# Mutating a minibinder against a YtkA-like domain-containing protein

Our target is a YtkA-like domain-containing protein from Rhodospirillaceae: MRVQAFVAFGLGLALLSVADGTAHADPADYRFEAVQKDVPASANTIVQLRLVQISTGKAIPNAVVFQPKMEMSMSGMAPMVTQIASGTPDGKGIYPFTADLSMTGVWMLTVSAKVQGEKATLTGAVPFTSAPNQGQMGQGQMDGMPHHH

Our starting binder, and first lead, is: MSEEERRLEREVRRLMRVFRGFPTALHRGEAREEELLKMRERLRRLLEKIERSGSPKFDEPYSYFKFALRQVERAIREARRA

A model of the two together, with the target as the first chain:
């Protein structure tokens, strides 16, 4: 009888402590997504990430997002890594960046993040497609030297 | 395919091998100015040859190396400012 009382007591205390629940947040419960996947090809393209908690559908406003890397792979070529800088988060879960996306195609943005209540560093990898727009005779296209085609 | 075009294909593959680690080094700020200047000249020469060829076979490597040249030129400006 006394042994079973110890087990029941221990389980009850553990259940109550675990019900406070916030210490057990799951880093897999978060994802980055593109605010807009299709962006203009330019030397100073703004790309924006939203950080979302999957279980609630809510944007996470106060993460520290760091170590951005923007790269494009092409078959048979080394990945191209471009220049990227973090902008100011909007405080509502949007994390902006400015990058040289003047080469058209699919760019992969990789980031790390620290979220309040998570011990592990999160990572995200989000694709963006850069393309010319109607008004963009951009640096690469308006440079008269490559008038090929 | 002409012999001139085959020669250009070999030059593109050769520069691709030489360039392999360069984008990462640029991103990390690890390339020395001497290396940047040499790479700029190699890129300029290859891009000119591709332009003269007029062959759409090289459109993808052209876009890649034209963008690479842009990054190298930015890095040269940054190295001279520091």
């Amino acid at each position: 009888m006394r042994v079973q009382a110890f087990v029941a007591f221990g389980l009850g205390l553990a259940l109550l402590s675990v019900a406070d629940g916030t210490a057990h947040a799951d880093p897999a419960d978060y994802r980055f997504e593109a605010v807009q996947k299709d962006v203009p090809a330019s030397a100073n393209t703004i790309v924006q990430l939203r950080l979302v908690q999957i279980s609630t559908g809510k944007a996470i406003p106060n993460a520290v997002v760091f170590q951005p890397k923007m790269e494009m792979s092409m078959s048979g070529m080394a990945p191209m890594v471009t220049q990227i800088a973090s902008g100011t988060p909007d405080g509502k879960g949007i994390y902006p960046f400015t990058a040289d996306l003047s080469m058209t195609g699919v760019w992969m943005l990789t980031v790390s993040a620290k979220v309040q209540g998570e011990k592990a560093t999160l990572t995200g990898a989000v694709p963006f497609t850069s393309a010319p727009n109607q008004g963009q005779m951009g640096q690469g296209q308006m440079d008269g030297m490559p008038h090929h085609h | 395919m002409s012999e001139e075009e085959r020669r250009l294909e070999r030059e593109v593959r050769r520069l691709m091998r030489v360039f392999r680690g360069f984008p990462t080094a640029l991103h990390r700020g690890e390339a020395r100015e001497e290396e940047l200047l040499k790479m700029r000249e190699r890129l300029r020469r290859l891009l000119e040859k591709i332009e003269r060829s007029g062959s759409p076979k090289f459109d993808e490597p052209y876009s890649y190396f034209k963008f690479a040249l842009r990054q190298v030129e930015r890095a040269i400006r940054e190295a001279r400012r520091a």

Every structure and binding effect here comes from computer prediction, not laboratory measurement.

1. We mutate binder glutamate 51 to tryptophan, phenylalanine 67 to asparagine, and arginines 70 and 74 to tyrosine. Set against the current lead, this variant is predicted to be a far weaker binder. No reliable complex emerges. In the lead's third helix, Phe67 rests against target Met80, Thr82, Asp100, Met103 and Trp107, while both arginines form salt bridges with Asp100. Losing ring and charges together probably costs too much.

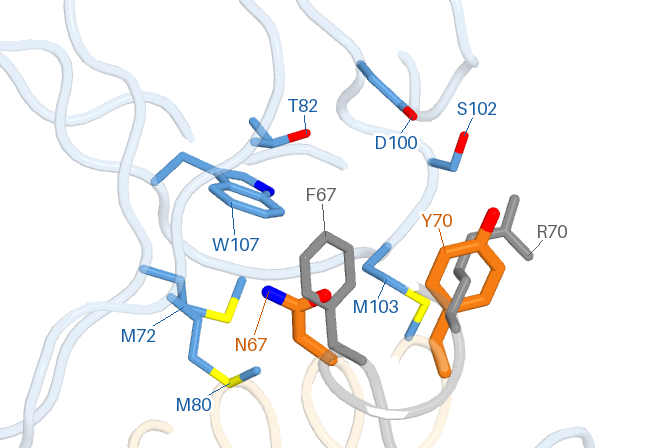
Phenylalanine 67 to asparagine and arginine 70 to tyrosine near target Met80, Asp100 and Trp107, with old side chains gray, new ones orange and target residues blue. In every panel, a dashed line is a polar contact in that particular model; only those that persist from model to model count as bonds in the text.

2. Carrying methionine 16 to phenylalanine, serine 63 to glutamine, tyrosine 64 to methionine and arginine 74 to glutamine, the binder is expected to bind far worse. Its placement becomes uncertain. The lead's Tyr64 lies against target Met74, Met77, Ala78 and Met80 and hydrogen-bonds to the Ala78 backbone. A methionine side chain cannot donate that bond, though the other mutations may share the blame.

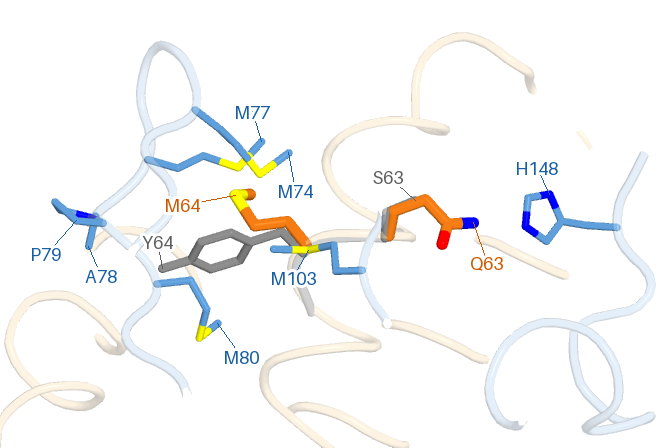
Tyrosine 64 to methionine and serine 63 to glutamine, laid onto the earlier pose, near target Met77, Ala78, Met80 and Met103.

3. Owing to glutamate 60 to tryptophan, serine 63 to isoleucine, lysine 66 to asparagine and phenylalanine 67 to tryptophan, the modelled complex weakens sharply. We get no trustworthy arrangement to inspect. Binder position 67 is already surrounded by target residues, so perhaps tryptophan's double ring is too large.

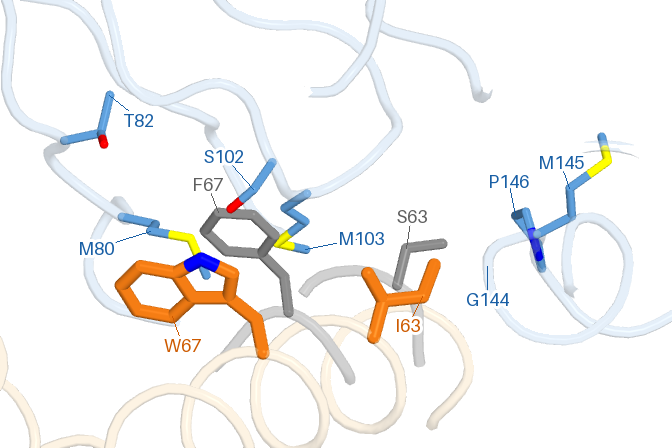
Phenylalanine 67 to tryptophan and serine 63 to isoleucine near target Met80, Thr82 and Met103.

4. The binder is changed by proline 61 to lysine, with no net effect on predicted binding. Both side chains touch target Met77, so the hydrocarbon stretch of lysine can apparently stand in for the ring. We keep proline.

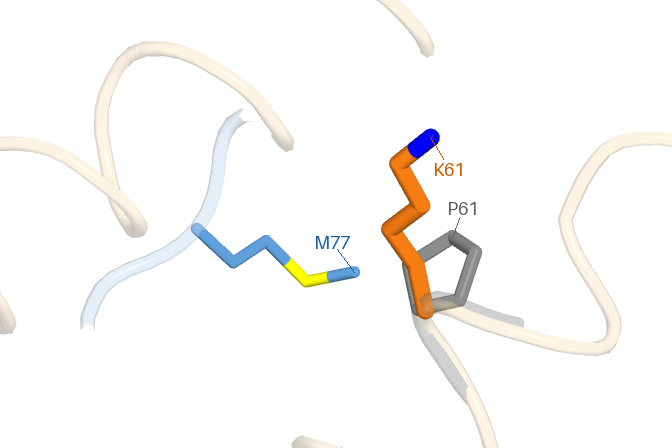
Proline 61 to lysine beside target Met77.

5. The variant with phenylalanine 19 to tyrosine, glutamate 51 to arginine, alanine 68 to glycine and arginine 74 to methionine is a much weaker binder in the prediction. It finds no dependable position. Methionine cannot keep the salt bridge to target Asp100, tyrosine adds a hydroxyl to the ring that met target Met80, and glycine tends to loosen helices. Any of these could contribute.

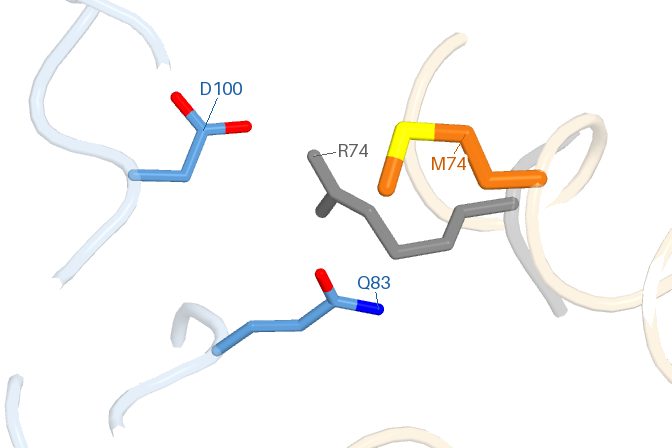
Arginine 74 to methionine near target Gln83 and Asp100.

6. Carrying only arginine 74 to threonine, the binder is predicted to bind worse than the current lead. Arginine lay along target Gln83 and paired with Asp100, whereas threonine just grazes Gln83. Binder Arg70 also loses its close fit against Asp100. We can infer that reach, charge or both matter at position 74.

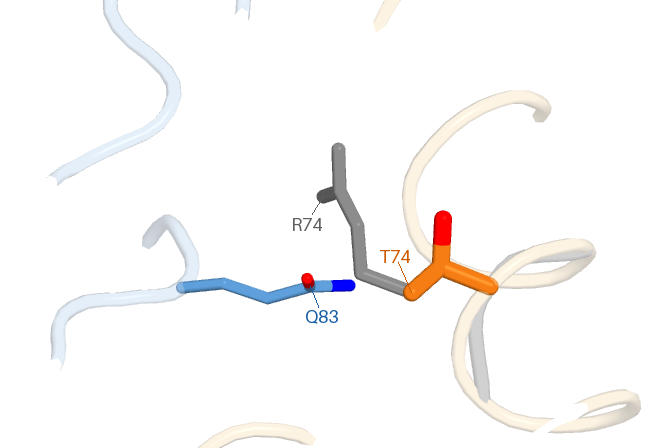
Arginine 74 to threonine beside target Gln83, with the old binder laid onto the new pose.

7. With threonine 24 to lysine, glutamate 51 to isoleucine, aspartate 59 to glutamine and lysine 66 to isoleucine, the computed complex weakens greatly. The binder gives up its contact from position 66 to target Pro146 and a faint one from 51 to Met145. Its Pro23, Glu60 and Tyr64 also slip off target Val81, Met77 and Ala78, respectively. The effect seems to spread beyond the mutated sites.

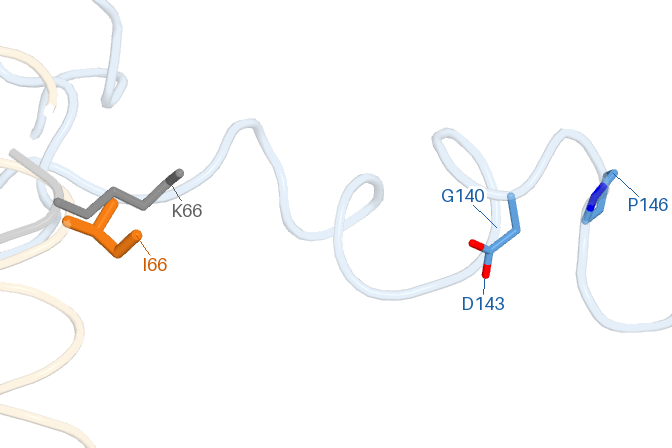
Lysine 66 to isoleucine near target Gly140, Asp143 and Pro146.

8. We change histidine 27 to tryptophan, glutamate 60 to glutamine, phenylalanine 67 to methionine and arginine 74 to valine. What follows for predicted binding is impairment. Binder Trp27 adds a contact with target Lys69, and Gln60 keeps the same neighbors. But Met67 misses target Thr82, and Val74 touches Gln83 without bridging to Asp100. That loss echoes step 6 and may outweigh the gains, including a new hydrogen bond from binder Gln71 to Thr82.

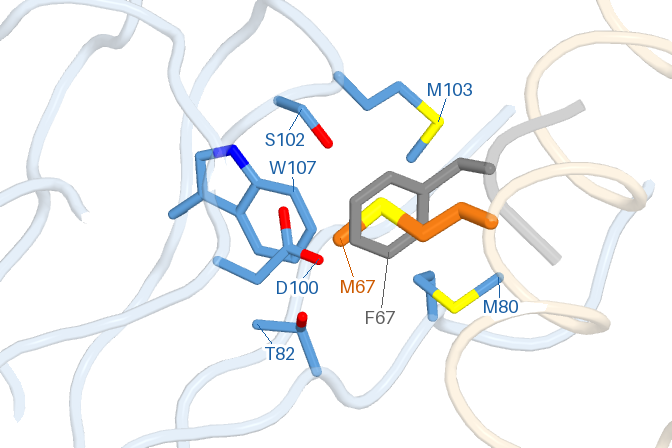
Phenylalanine 67 to methionine among target Met80, Thr82, Met103 and Trp107.

9. The glutamate 60 to tryptophan variant, set against the current lead, is a weaker predicted binder. Tryptophan meets target Met74 and Met77 just as glutamate did, so its bulk buys no new partner. Binder Arg70 sits less snugly against target Asp100, but the contacts do not clearly explain the decline.

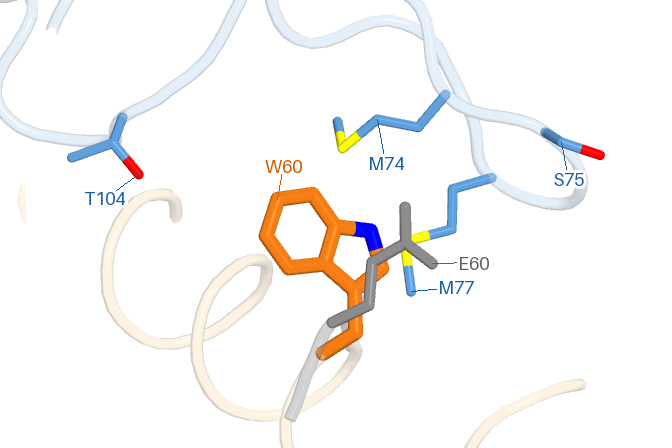
Glutamate 60 to tryptophan near target Met74 and Met77.

10. Carrying phenylalanine 67 to histidine, the binder is predicted to bind better, and it becomes the current lead. Histidine keeps a flat ring against target Met80, Asp100, Met103 and Trp107, reaches Ser102, and hydrogen-bonds to Thr82. Nearby, binder Arg70 settles against Ser102 and Gln71 bonds to Thr82, while Pro23 and Pro61 lose some contact. The site mixes greasy and polar groups, which probably suits a compact ring with nitrogens.

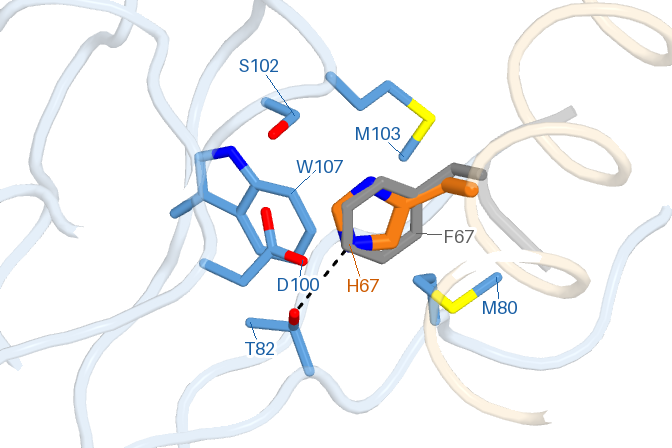
Phenylalanine 67 to histidine among target Met80, Thr82, Asp100, Ser102, Met103 and Trp107.

11. Owing to glutamate 60 to tyrosine, histidine 67 to glutamate, alanine 68 to lysine and arginine 70 to methionine, the predicted complex weakens severely. The binder lands differently. Its Tyr60 now meets target Val52, Ile54, Thr56 and Gly57, and Met70 has no lasting partner. Its Glu67 pairs with target Arg31, uncomfortably close to the like-charged binder Lys68. Adding an acid and removing a base plausibly spoils the original fit beside target Asp100.

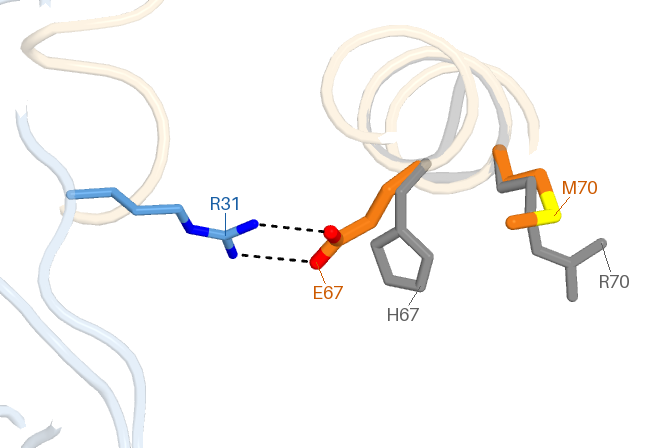
Histidine 67 to glutamate and arginine 70 to methionine, with target Arg31 drawn and the old binder laid onto the new pose.

12. The binder is changed by proline 61 to glycine, alanine 68 to arginine, arginine 70 to isoleucine and glutamine 71 to threonine, and a large impairment of predicted binding follows. No convincing complex forms. The lead's Arg70 holds a salt bridge to target Asp100 and a hydrogen bond to Ser102, and isoleucine can supply neither. That is one likely contributor.

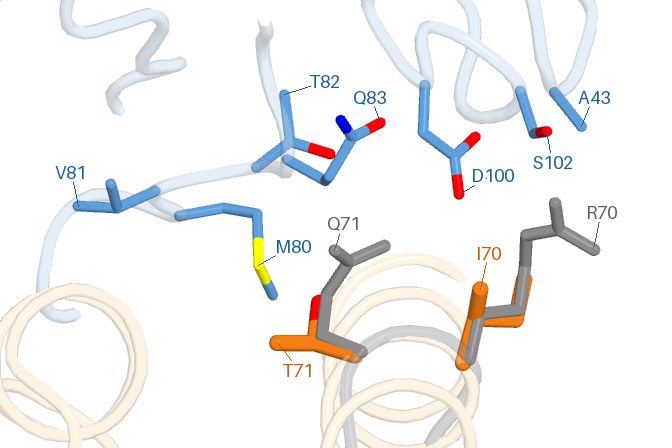
Glutamine 71 to threonine and arginine 70 to isoleucine, laid onto the earlier pose, near target Thr82, Gln83, Asp100 and Ser102.

13. The variant with serine 63 to alanine, arginine 70 to glutamine, glutamine 71 to lysine and arginine 74 to asparagine is expected to be a far weaker binder. Its docking is unresolved. The lead's Ser63 touches target Met103, and its Gln71 bonds to Thr82, Asp100 and the Gln83 backbone. Polar replacements, even with a positive charge next door, apparently cannot make up for the lost arginines here.

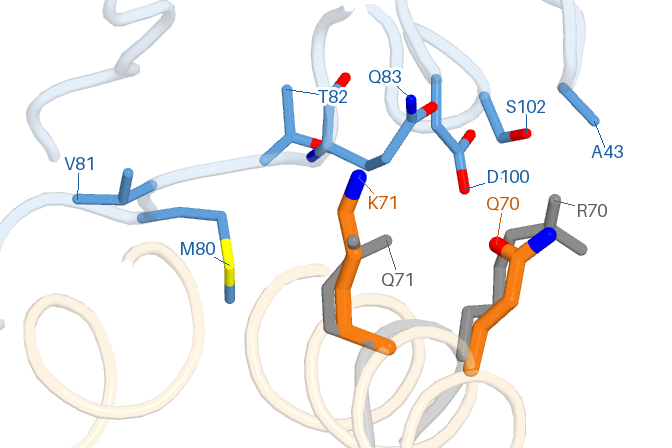
Glutamine 71 to lysine and arginine 70 to glutamine, laid onto the earlier pose, near target Thr82, Gln83 and Asp100.

14. Carrying proline 23 to threonine, proline 61 to glycine, arginine 70 to methionine and arginine 74 to lysine, the binder does far worse in predicted binding. It has no well-defined seat. Lysine preserves the charge beside target Gln83, but methionine removes the one facing Asp100. The binder's Pro23 contact with target Val81 is also at stake, so we cannot single out a cause.

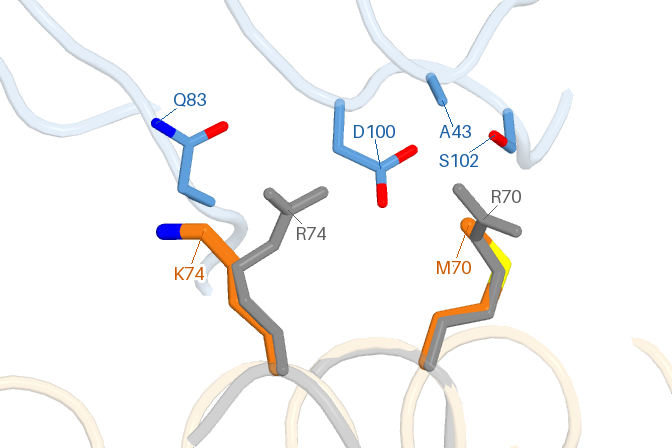
Arginine 70 to methionine and arginine 74 to lysine, laid onto the earlier pose, near target Gln83, Asp100 and Ser102.

15. Through arginine 20 to lysine, alanine 68 to aspartate, arginine 70 to leucine and glutamine 71 to isoleucine, the modelled complex weakens drastically. The pose is again unreliable. Binder positions 70 and 71 lose their side-chain bonds to target Asp100, and an acid appears at 68, which had skimmed nonpolar target Met80. Both look unfavorable.

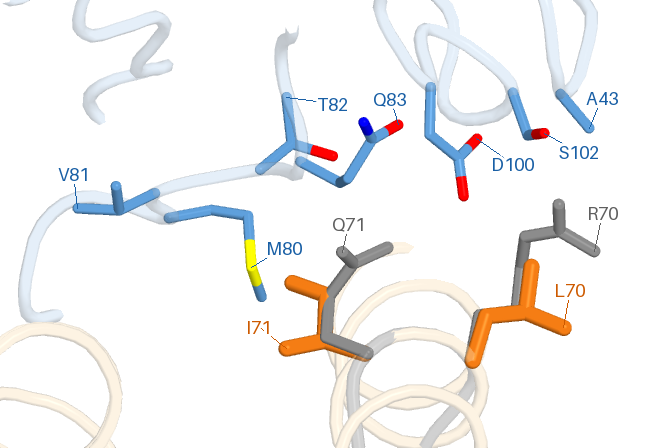
Glutamine 71 to isoleucine and arginine 70 to leucine, laid onto the earlier pose, near target Thr82, Asp100 and Ser102.

16. We mutate arginine 20 to asparagine, and phenylalanine 19, tyrosine 64 and arginine 70 each to serine. The predicted result is a major impairment, without a credible complex. The lead's Phe19 and Arg20 only brush target Ala78, so the likelier losses are Tyr64's cover of the target's methionine-rich loop and Arg70's salt bridge.

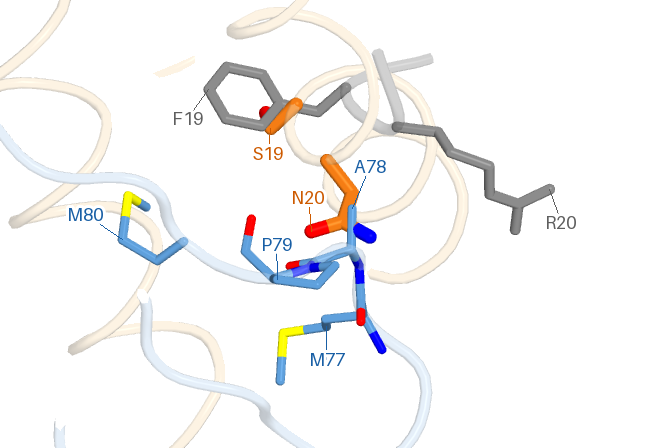
Arginine 20 to asparagine and phenylalanine 19 to serine, laid onto the earlier pose, near target Met77, Ala78, Pro79 and Met80.

17. The variant with arginine 13 to lysine, proline 23 to asparagine, glutamate 60 to proline and glutamine 71 to leucine is predicted to be a far stronger binder. It becomes the current lead. On the first helix, Asn23 keeps the contact with target Val81 and adds a hydrogen bond to its backbone. Binder Leu71 trades glutamine's hydrogen bonds for a nonpolar fit against target Thr82 and Gln83. Binder position 60 moves from target Met74 to Met77, while 13 stays out of contact.

Elsewhere, binder Met16 gains target Ala78, Phe19 regains Met80, and Tyr64 shifts its backbone bond from Ala78 to Pro79. The loop seems better seated between the helices, but no mutation can take sole credit.

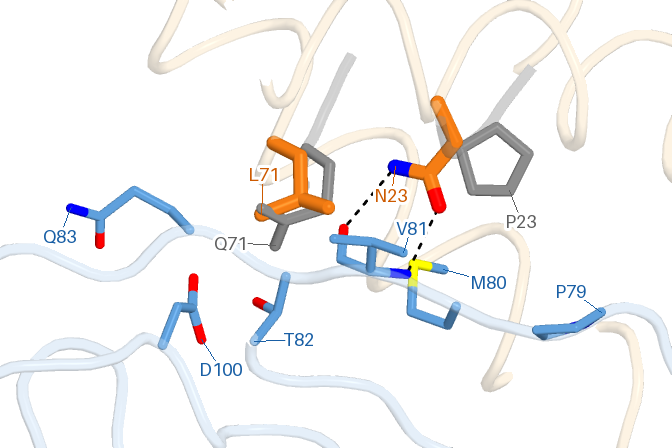
Glutamine 71 to leucine and proline 23 to asparagine near target Val81, Thr82 and Gln83.

18. Carrying valine 12 to alanine, the binder is expected to bind like the current lead. Neither side chain makes a persistent contact with the target, which probably explains the indifference. We keep valine.

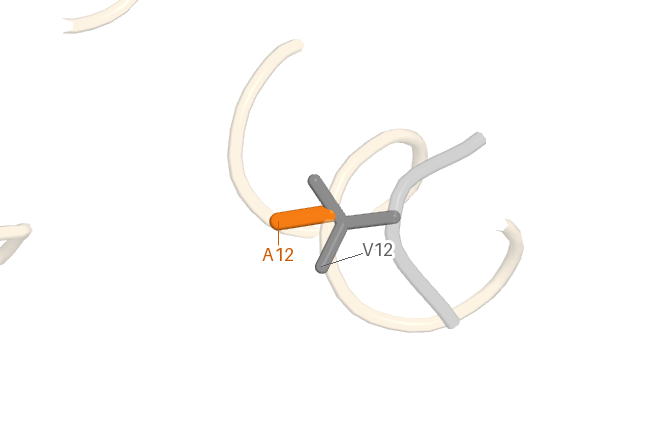
Valine 12 to alanine, with no target residue near enough to draw.

The best design overall comes from step 17, combining its mutations with His67 from step 10. It is predicted to bind far better than the start, through a confidently modelled interface.

Its sequence is: MSEEERRLEREVKRLMRVFRGFNTALHRGEAREEELLKMRERLRRLLEKIERSGSPKFDPPYSYFKHALRLVERAIREARRA

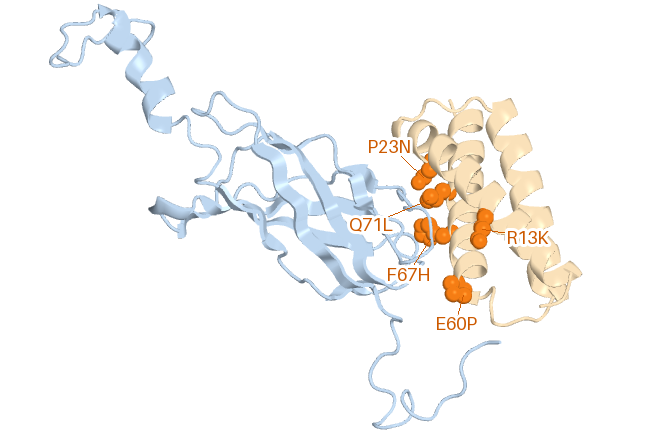
The whole final complex, with the target pale blue, the binder pale orange and side chains that differ from the start as orange spheres.

So what does this target want? Along its loop from Met77 to Val81, the predictions favor nonpolar cover combined with hydrogen bonds to the backbone. Binder Met16, Phe19, Pro60, Pro61 and the ring of Tyr64 supply the cover, assisted by Arg20 and His27. Tyr64 and Asn23 supply the bonds.

At binder position 67, they favor a compact polar ring, histidine, which lies against target Met80, Met103 and Trp107 while bonding to Thr82 and the Asp100 backbone. They favor arginine at 70, pairing with target Asp100 and bonding to Ser102, and a long arginine at 74, lying along Gln83. Leucine at 71 fits against target Thr82 and Gln83, although it was never tried alone.

The predictions argue against shortening binder Arg74 to threonine or placing tryptophan at 60. Every variant replacing Arg70 or Tyr64 also fares far worse, always alongside other mutations, so the cautious choice is to preserve both.